# A nanobody against a Sphingomonadales tail assembly chaperone

The target was a tail assembly chaperone from Sphingomonadales.

Target sequence: MDLDPQKVLLAAFPLDDVIAALDDWWAKEKEDAALPDDPPAQPDIMKPEVEIDSHRAVRALITLQEVVKIEIPESVIKEGGYDDFDEMKAHLVPQVKALFDKERDKQEKQHA

Starting nanobody sequence: EVQLVESGGGLVQAGGSLRLSCVASGIFSSSSFLAWYRQPPGNERDWVATILTDKEYDADSVKGRFTVSRDNAKNTLYLQMNSLEPEDTATYYCWDLSRDIWGQGTLVTVSS

The two are predicted to dock like this:
Amino acid sequence: MDLDPQKVLLAAFPLDDVIAALDDWWAKEKEDAALPDDPPAQPDIMKPEVEIDSHRAVRALITLQEVVKIEIPESVIKEGGYDDFDEMKAHLVPQVKALFDKERDKQEKQHA
Amino acid sequence: EVQLVESGGGLVQAGGSLRLSCVASGIFSSSSFLAWYRQPPGNERDWVATILTDKEYDADSVKGRFTVSRDNAKNTLYLQMNSLEPEDTATYYCWDLSRDIWGQGTLVTVSS
């Protein structure tokens, strides 16, 4: 496993790996939410299938940090969390990309 | 070899409306992850809105005033901006996160 942050920060943003990691994380979170062993009831048509509170969303940052090799502050998570996983991706992925680019630019300047 | 070209910027009075377009030279898929960002003069680029699949997600600062949409048949992403305020003055960028490409930007100036 390559854990050299400088090597990762000289590369392009790994968008495909980020999306895959979030999809995998979400699949596991849905399994964990079902741990009481109740079969899931059909959700009400007027409610999203699964909400993602901010505590749950913060756990995704651990997975994302392994992919992007930068520290992601908890403050990127929307206050109050998300109504569904698509909202989480739509909000979170662009911000992680922005952090990645800023850290890459900072590292390049510091190693000139 | 996909390029993004934003257009529709210009000078508008506060309270006015403007519609921006972002045309891709390639074909958007339904899985494209598309976003609008803006860069106020002298400041960093800020997220405005993301469209994923057919759902829009807006930053709090523009929620209720801006609407993002896309027309996949025309490979075009739109940003409808209503109730414009001087604080909305910025260069607006379209971003295809799936390909990690930006457009060249279009300037919006909102006068009081």
């Amino acid at each position: 496993m390559d854990l050299d942050p400088q090597k990762v920060l000289l590369a392009a943003f790994p968008l495909d790996d980020v999306i895959a990691a979030l999809d995998d994380w979400w699949a596991k979170e849905k399994e964990d939410a079902a741990l009481p062993d109740d079969p899931p009831a059909q959700p009400d048509i007027m409610k999203p299938e699964v909400e993602i509170d901010s505590h749950r969303a913060v756990r995704a940052l651990i997975t994302l940090q392994e992919v992007v090799k930068i520290e992601i502050p908890e403050s990127v998570i929307k206050e109050g969390g998300y109504d569904d996983f698509d909202e989480m991706k739509a909000h979170l992925v662009p911000q992680v990309k922005a952090l990645f680019d800023k850290e890459r630019d900072k590292q390049e300047k510091q190693h000139a | 070899e996909v390029q993004l070209v934003e257009s529709g910027g210009g000078l508008v009075q506060a309270g006015g409306s403007l519609r921006l377009s972002c045309v891709a030279s390639g074909i958007f898929s339904s899985s494209s992850f598309l976003a609008w960002y803006r860069q106020p003069p002298g400041n960093e680029r800020d997220w405005v809105a993301t469209i994923l699949t057919d759902k829009e997600y807006d930053a709090d600062s523009v929620k209720g005033r801006f609407t993002v949409s896309r027309d996949n048949a025309k490979n075009t992403l739109y940003l409808q901006m209503n109730s414009l305020e001087p604080e909305d003055t910025a260069t607006y960028y379209c971003w295809d996160l799936s390909r990690d490409i930006w457009g060249q930007g279009t300037l919006v100036t909102v006068s009081s």

The site was largely helical. Target A90, V93 and P94 formed a nonpolar centre between acidic D86 and E87 at one end and basic K97 and K102 at the other, with hydrophobic F13, L15 and I19 alongside.

All structures and binding outcomes described here were computed predictions, and none was measured experimentally. Residues are numbered sequentially along each chain, without an antibody numbering scheme. Each candidate was built on and compared with the baseline, the best design so far, and its edits were kept only if it ranked better.

## CDR1 and the nonpolar centre

The first candidate carried F33M/D58S. Binder F33 in CDR1 lay against target I19, V93 and P94, while D58 in CDR2 had no lasting contact. The ranking hardly moved. M33 met target K89 and A90 instead, perhaps an even trade of packing.

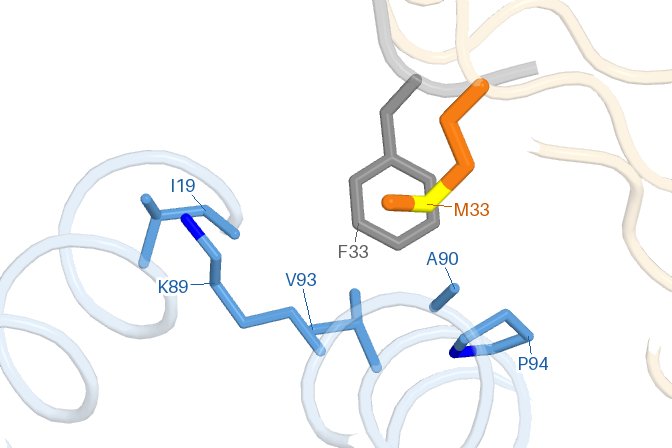
F33M near target I19, K89, A90, V93 and P94, with the old side chain gray, the new one orange and target residues blue. In every panel, a dashed line is a polar contact in that particular model; the text follows the consensus of the predictions, so the two can differ.

## CDR2 and CDR3 on either flank

Y57R/D100I replaced a CDR2 ring resting on target D86, E87 and A90, and a CDR3 aspartate paired with target K97. The candidate ranked worse. It could not be placed reliably on the target, and losing either the ring or the salt bridge may have been responsible.

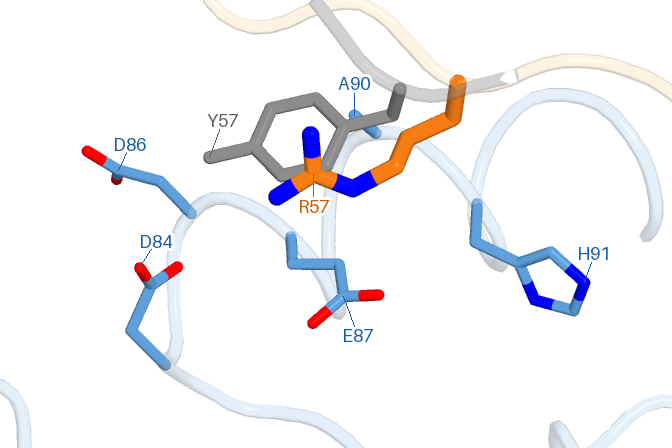
Y57R near target D84, D86, E87, A90 and H91.

Y57R/L97K removed the same ring along with a CDR3 leucine touching target V93 and P94. The calculation disfavored it, again leaving the binding geometry uncertain. The shared edit suggested that arginine was a poor substitute for tyrosine despite the nearby acids, although Y57R was never tried alone.

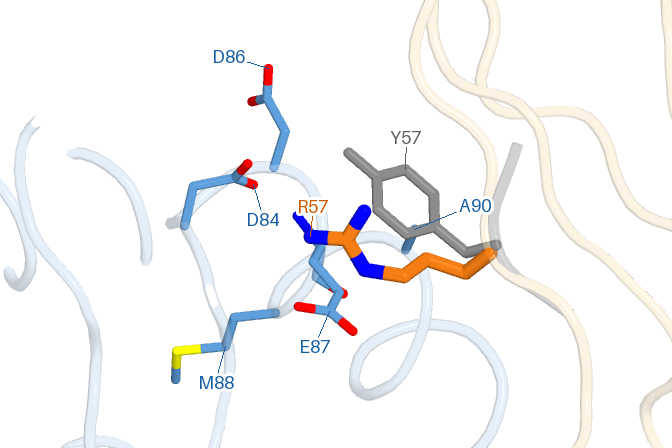
Y57R laid onto the earlier design's pose, near target D84, D86, E87, M88 and A90.

## Around target D86 and K89

L52Y/T53K altered CDR2, where L52 contacted target D86 and K89 and T53 had no regular partner. The modelled interaction got stronger, and the pair entered the baseline. Y52 lay against target D86 and A90, while K53 packed against D86 and formed a salt bridge with it. Charge pairing and the broader ring could both have helped.

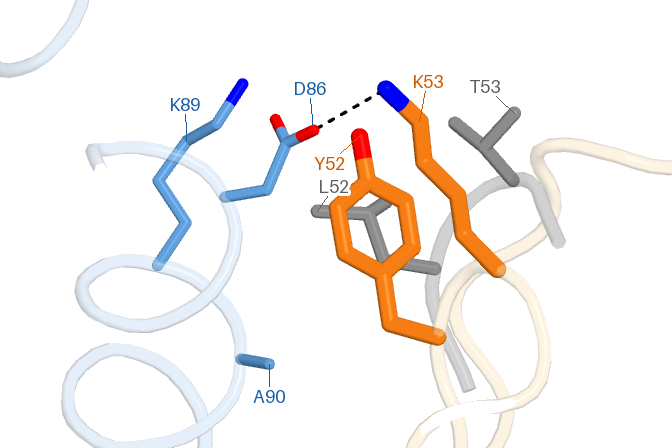
L52Y/T53K beside target D86, K89 and A90.

F33M was next tried alone, with binder F33 now sitting on target K89 and A90. It ranked better and was kept. M33 held those contacts and also reached target V93, probably because a flexible nonpolar chain could follow the helix surface. Its earlier neutral result had come with a different CDR2.

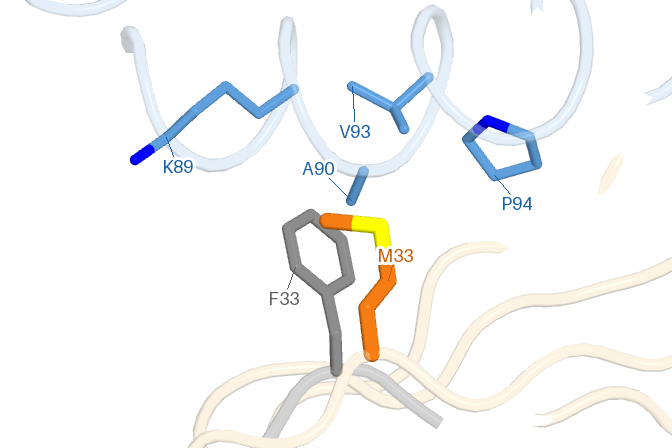
F33M beside target K89, A90, V93 and P94.

Y52G/K53R removed a ring that by now covered target D86, K89 and A90 and hydrogen-bonded to K89, and exchanged the lysine paired with D86. Predicted affinity stayed about level. The binder shifted, G52 only grazed target A90, and R53 bridged target D84 and D86. These charge pairs, plus one between binder D46 and target K102, may have offset the lost packing.

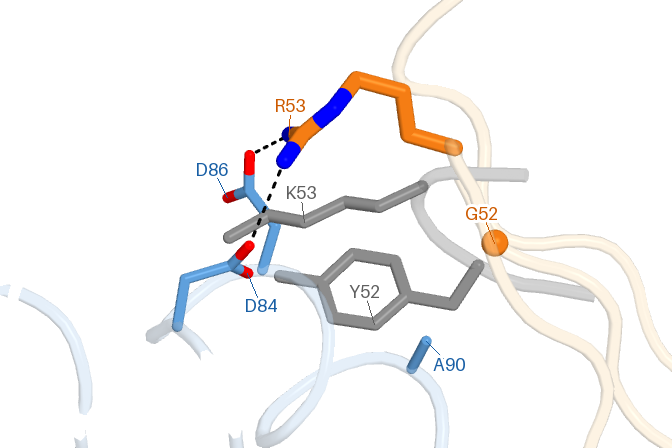
Y52G/K53R near target D84, D86 and A90, with the old binder laid onto the new pose.

## The CDR3 edge and the CDR2 rings

Y57F/L97Y changed the ring touching target E87 and A90 and the leucine on target V93 and P94. The modelled interaction got weaker. F57 kept its partners, while Y97 met target L15 and V93 but left P94. Extra bulk or the missing hydroxyl at binder position 57 may have cost something, but with contacts gained elsewhere the cause was unclear.

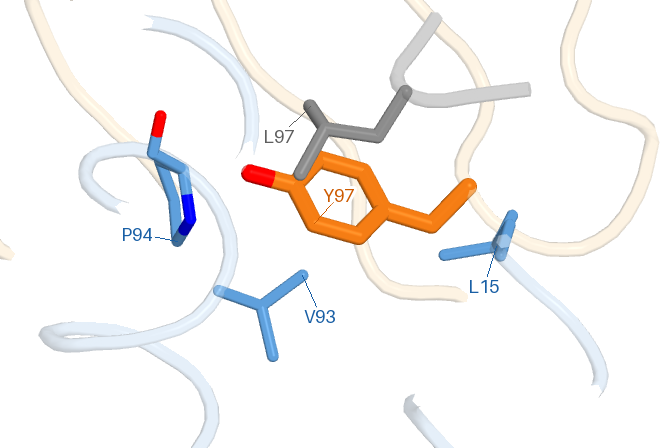
L97Y beside target L15, V93 and P94.

R99P replaced a CDR3 arginine that had no stable target contact. The candidate ranked about the same. P99 brushed target A12 and F13, and binder L97 moved from target V93 and P94 to L15 as binder W95 took up P94, apparently a balanced exchange.

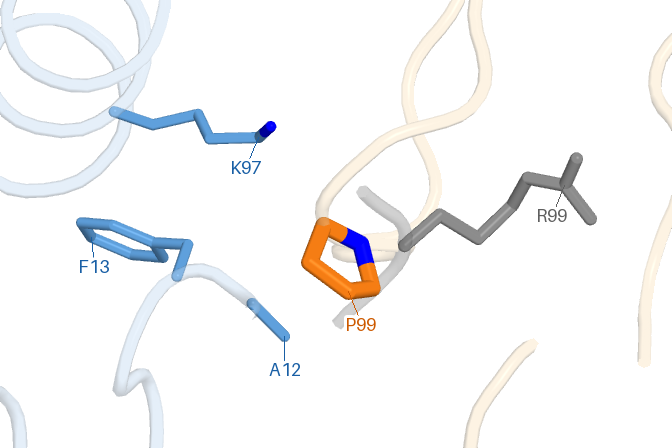
R99P near target A12, F13 and K97.

R99D reversed the charge of that same free arginine. The calculation showed no clear preference. Binder L97 traded target P94 for L15, but D99 found no partner, suggesting that charge mattered little there.

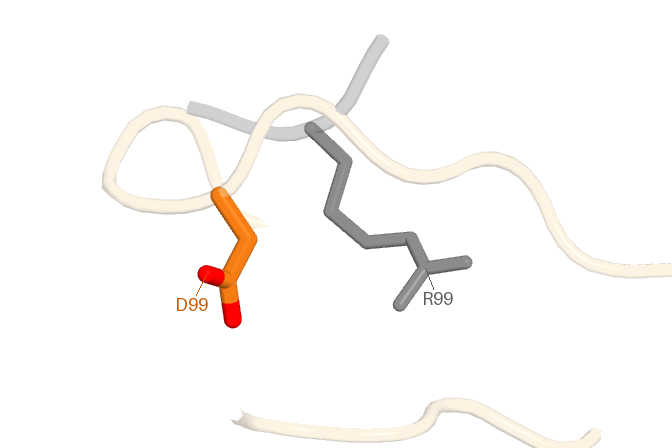
R99D, with no target residue close enough to draw.

Y52D put an acid in place of the ring spanning target D86, K89 and A90. This edit was expected to reduce affinity. D52 scarcely reached D86 and A90, and the hydrogen bond to K89 was gone. Lost packing and a negative charge near target D86 were the likely costs.

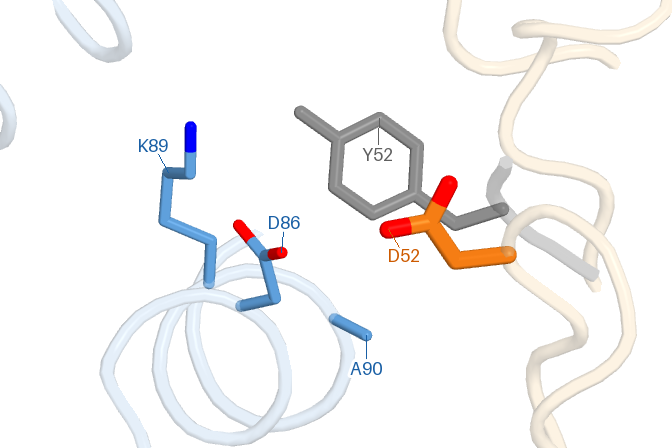
Y52D beside target D86, K89 and A90.

Y52V/D100R exchanged that ring and the aspartate paired with target K97. The ranking was essentially unchanged. In a shifted pose, V52 touched target E87 and A90, while R100 lay on target L15 and formed a salt bridge with D16. New partners seemingly compensated for the old ones.

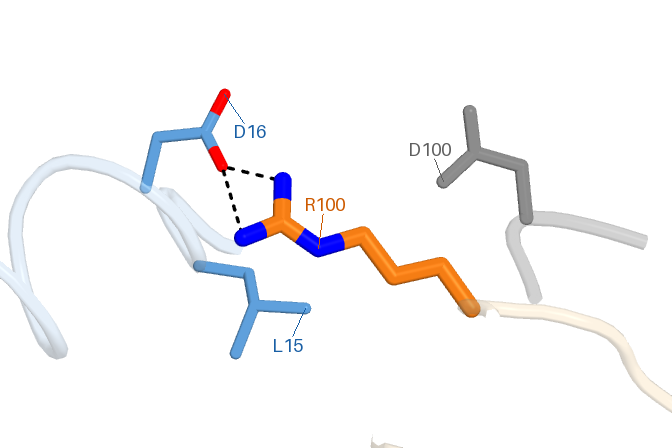
D100R near target L15 and D16, with the old binder laid onto the new pose.

S31N/L97G changed a noncontacting CDR1 serine and removed the CDR3 side chain on target V93 and P94. The calculation favored the pair, which became part of the baseline. N31 stayed free and G97 only skimmed target L15, but binder W95 and D100 now reached target F13, and binder W102 met target K97. Glycine may have let its neighbours settle closer, although its effect was not separated from that of S31N.

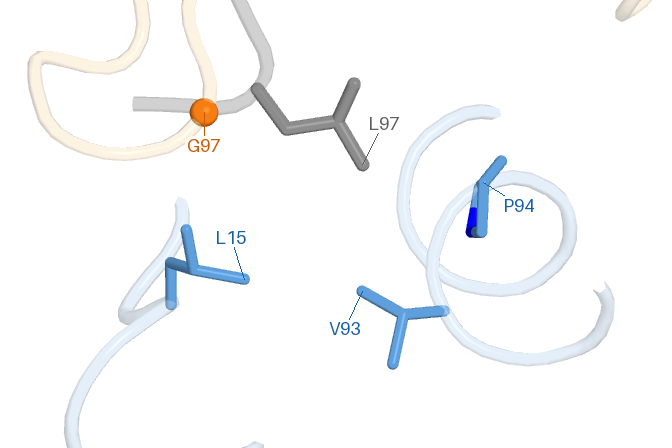
L97G near target L15, V93 and P94.

## The CDR2 turn and position 52

D54G/E56P replaced two CDR2 acids, neither in sustained contact with the target. The pair was expected to enhance affinity and was carried forward. The new residues also lacked partners, and binder M33 lost target K89, so contacts did not explain the gain. A better loop shape or less negative charge near the target's acids was possible.

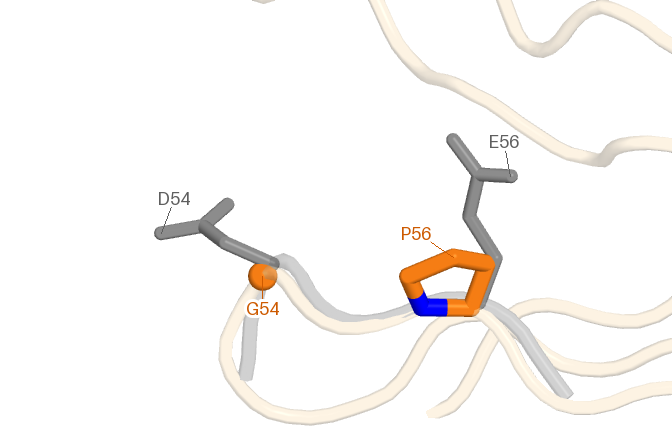
D54G/E56P, with no target residue close enough to draw.

Y52G/G97Q removed the ring on target D86, K89 and A90 and enlarged the glycine beside target L15. The candidate ranked far worse. The pose moved, G52 made no lasting contact, and Q97 merely brushed target L15 and I19. Binder K53 also lost its salt bridge to target D86, which may explain the contrast with Y52G/K53R, where arginine maintained that link.

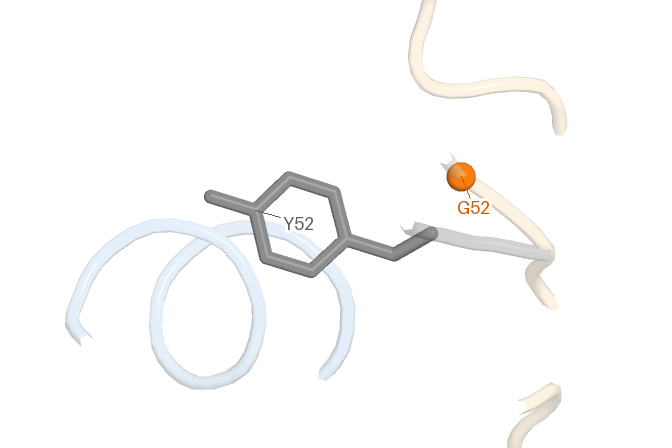
Y52G with the old binder laid onto the new pose and no target residue close enough to draw.

Y52S/G97A changed the same ring on the helix and the same glycine near target L15. The modelled interaction weakened. A97 rested on L15, but S52 retained only a glancing contact with target A90. The added methyl probably could not repay the loss of the ring.

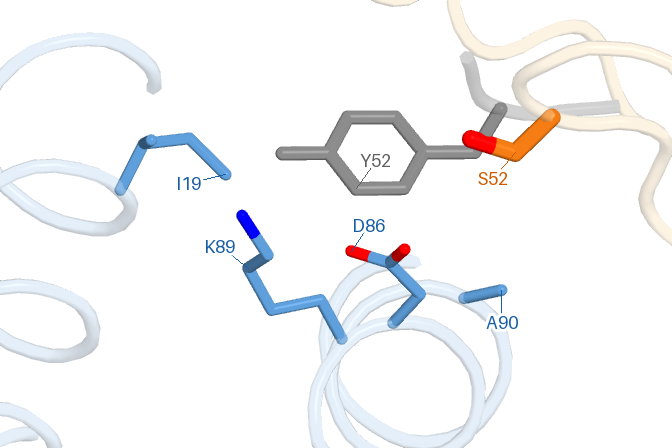
Y52S near target I19, D86, K89 and A90.

S32G/Y52W altered a free CDR1 serine and the tyrosine hydrogen-bonded to target K89. It ranked about level with the baseline. G32 stayed free, while W52 covered target D86, K89 and A90 and extended to I19. Wider packing may have balanced the missing hydrogen bond.

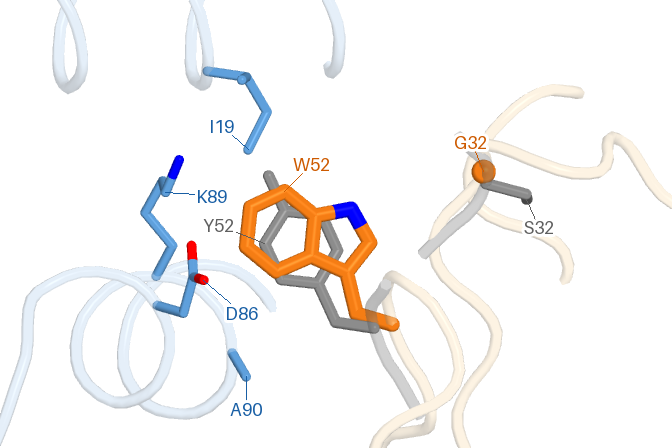
S32G/Y52W with target I19, D86, K89 and A90.

Y52H/S98I replaced that tyrosine and a CDR3 serine lightly touching target L15. The calculation strongly disfavored it. H52 kept target D86 and A90 but lost K89, I98 still only grazed L15, and binder D100 no longer packed against target F13. Losses in both loops may have added up, but neither edit was isolated.

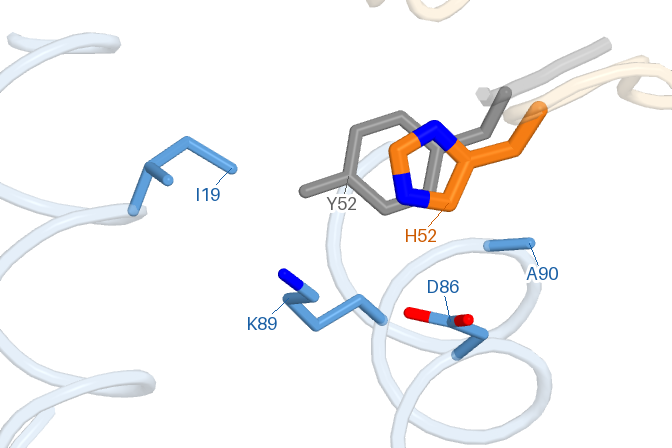
Y52H near target I19, D86, K89 and A90.

## The whole interface

The best design carried S31N/F33M/L52Y/T53K/D54G/E56P/L97G. It ranked far better than the start, and its interface was predicted with confidence.

Final nanobody sequence: EVQLVESGGGLVQAGGSLRLSCVASGIFSSNSMLAWYRQPPGNERDWVATIYKGKPYDADSVKGRFTVSRDNAKNTLYLQMNSLEPEDTATYYCWDGSRDIWGQGTLVTVSS

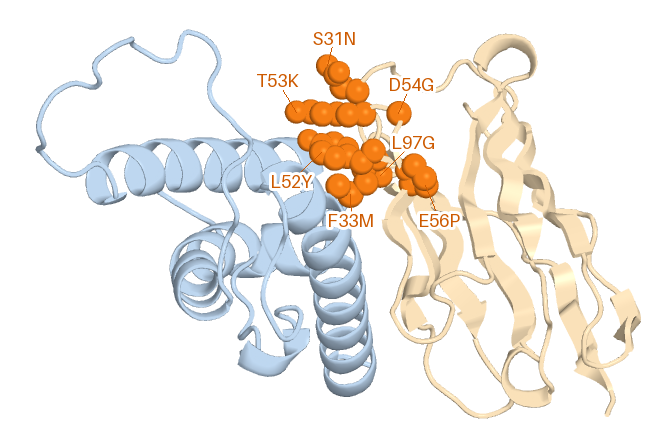
The final complex, with the target pale blue, the binder pale orange and side chains that differ from the start as orange spheres.

The predictions favored a binder with a large aromatic residue at position 52 over target D86, K89 and A90, a positive side chain at 53 paired with D86, and methionine at 33 against target L15, V93 and P94. Binder Y37, W47 and T50, never edited, covered the helix, with Y37 and T50 hydrogen-bonding to its backbone, while Y57 lay on target E87 and A90. In CDR3, the preferred arrangement had glycine at 97, with W95 and D100 engaging target F13 and K97. Glycine and proline together were favored over the acids at binder positions 54 and 56, and position 99 tolerated both edits tried.

The calculations argued against aspartate at binder position 52. Less conclusively, because the edits came in pairs, they also argued against replacing Y57 or placing lysine, tyrosine or glutamine at 97. Shrinking Y52 was tolerated only when a second edit came with a shifted pose and a new salt bridge.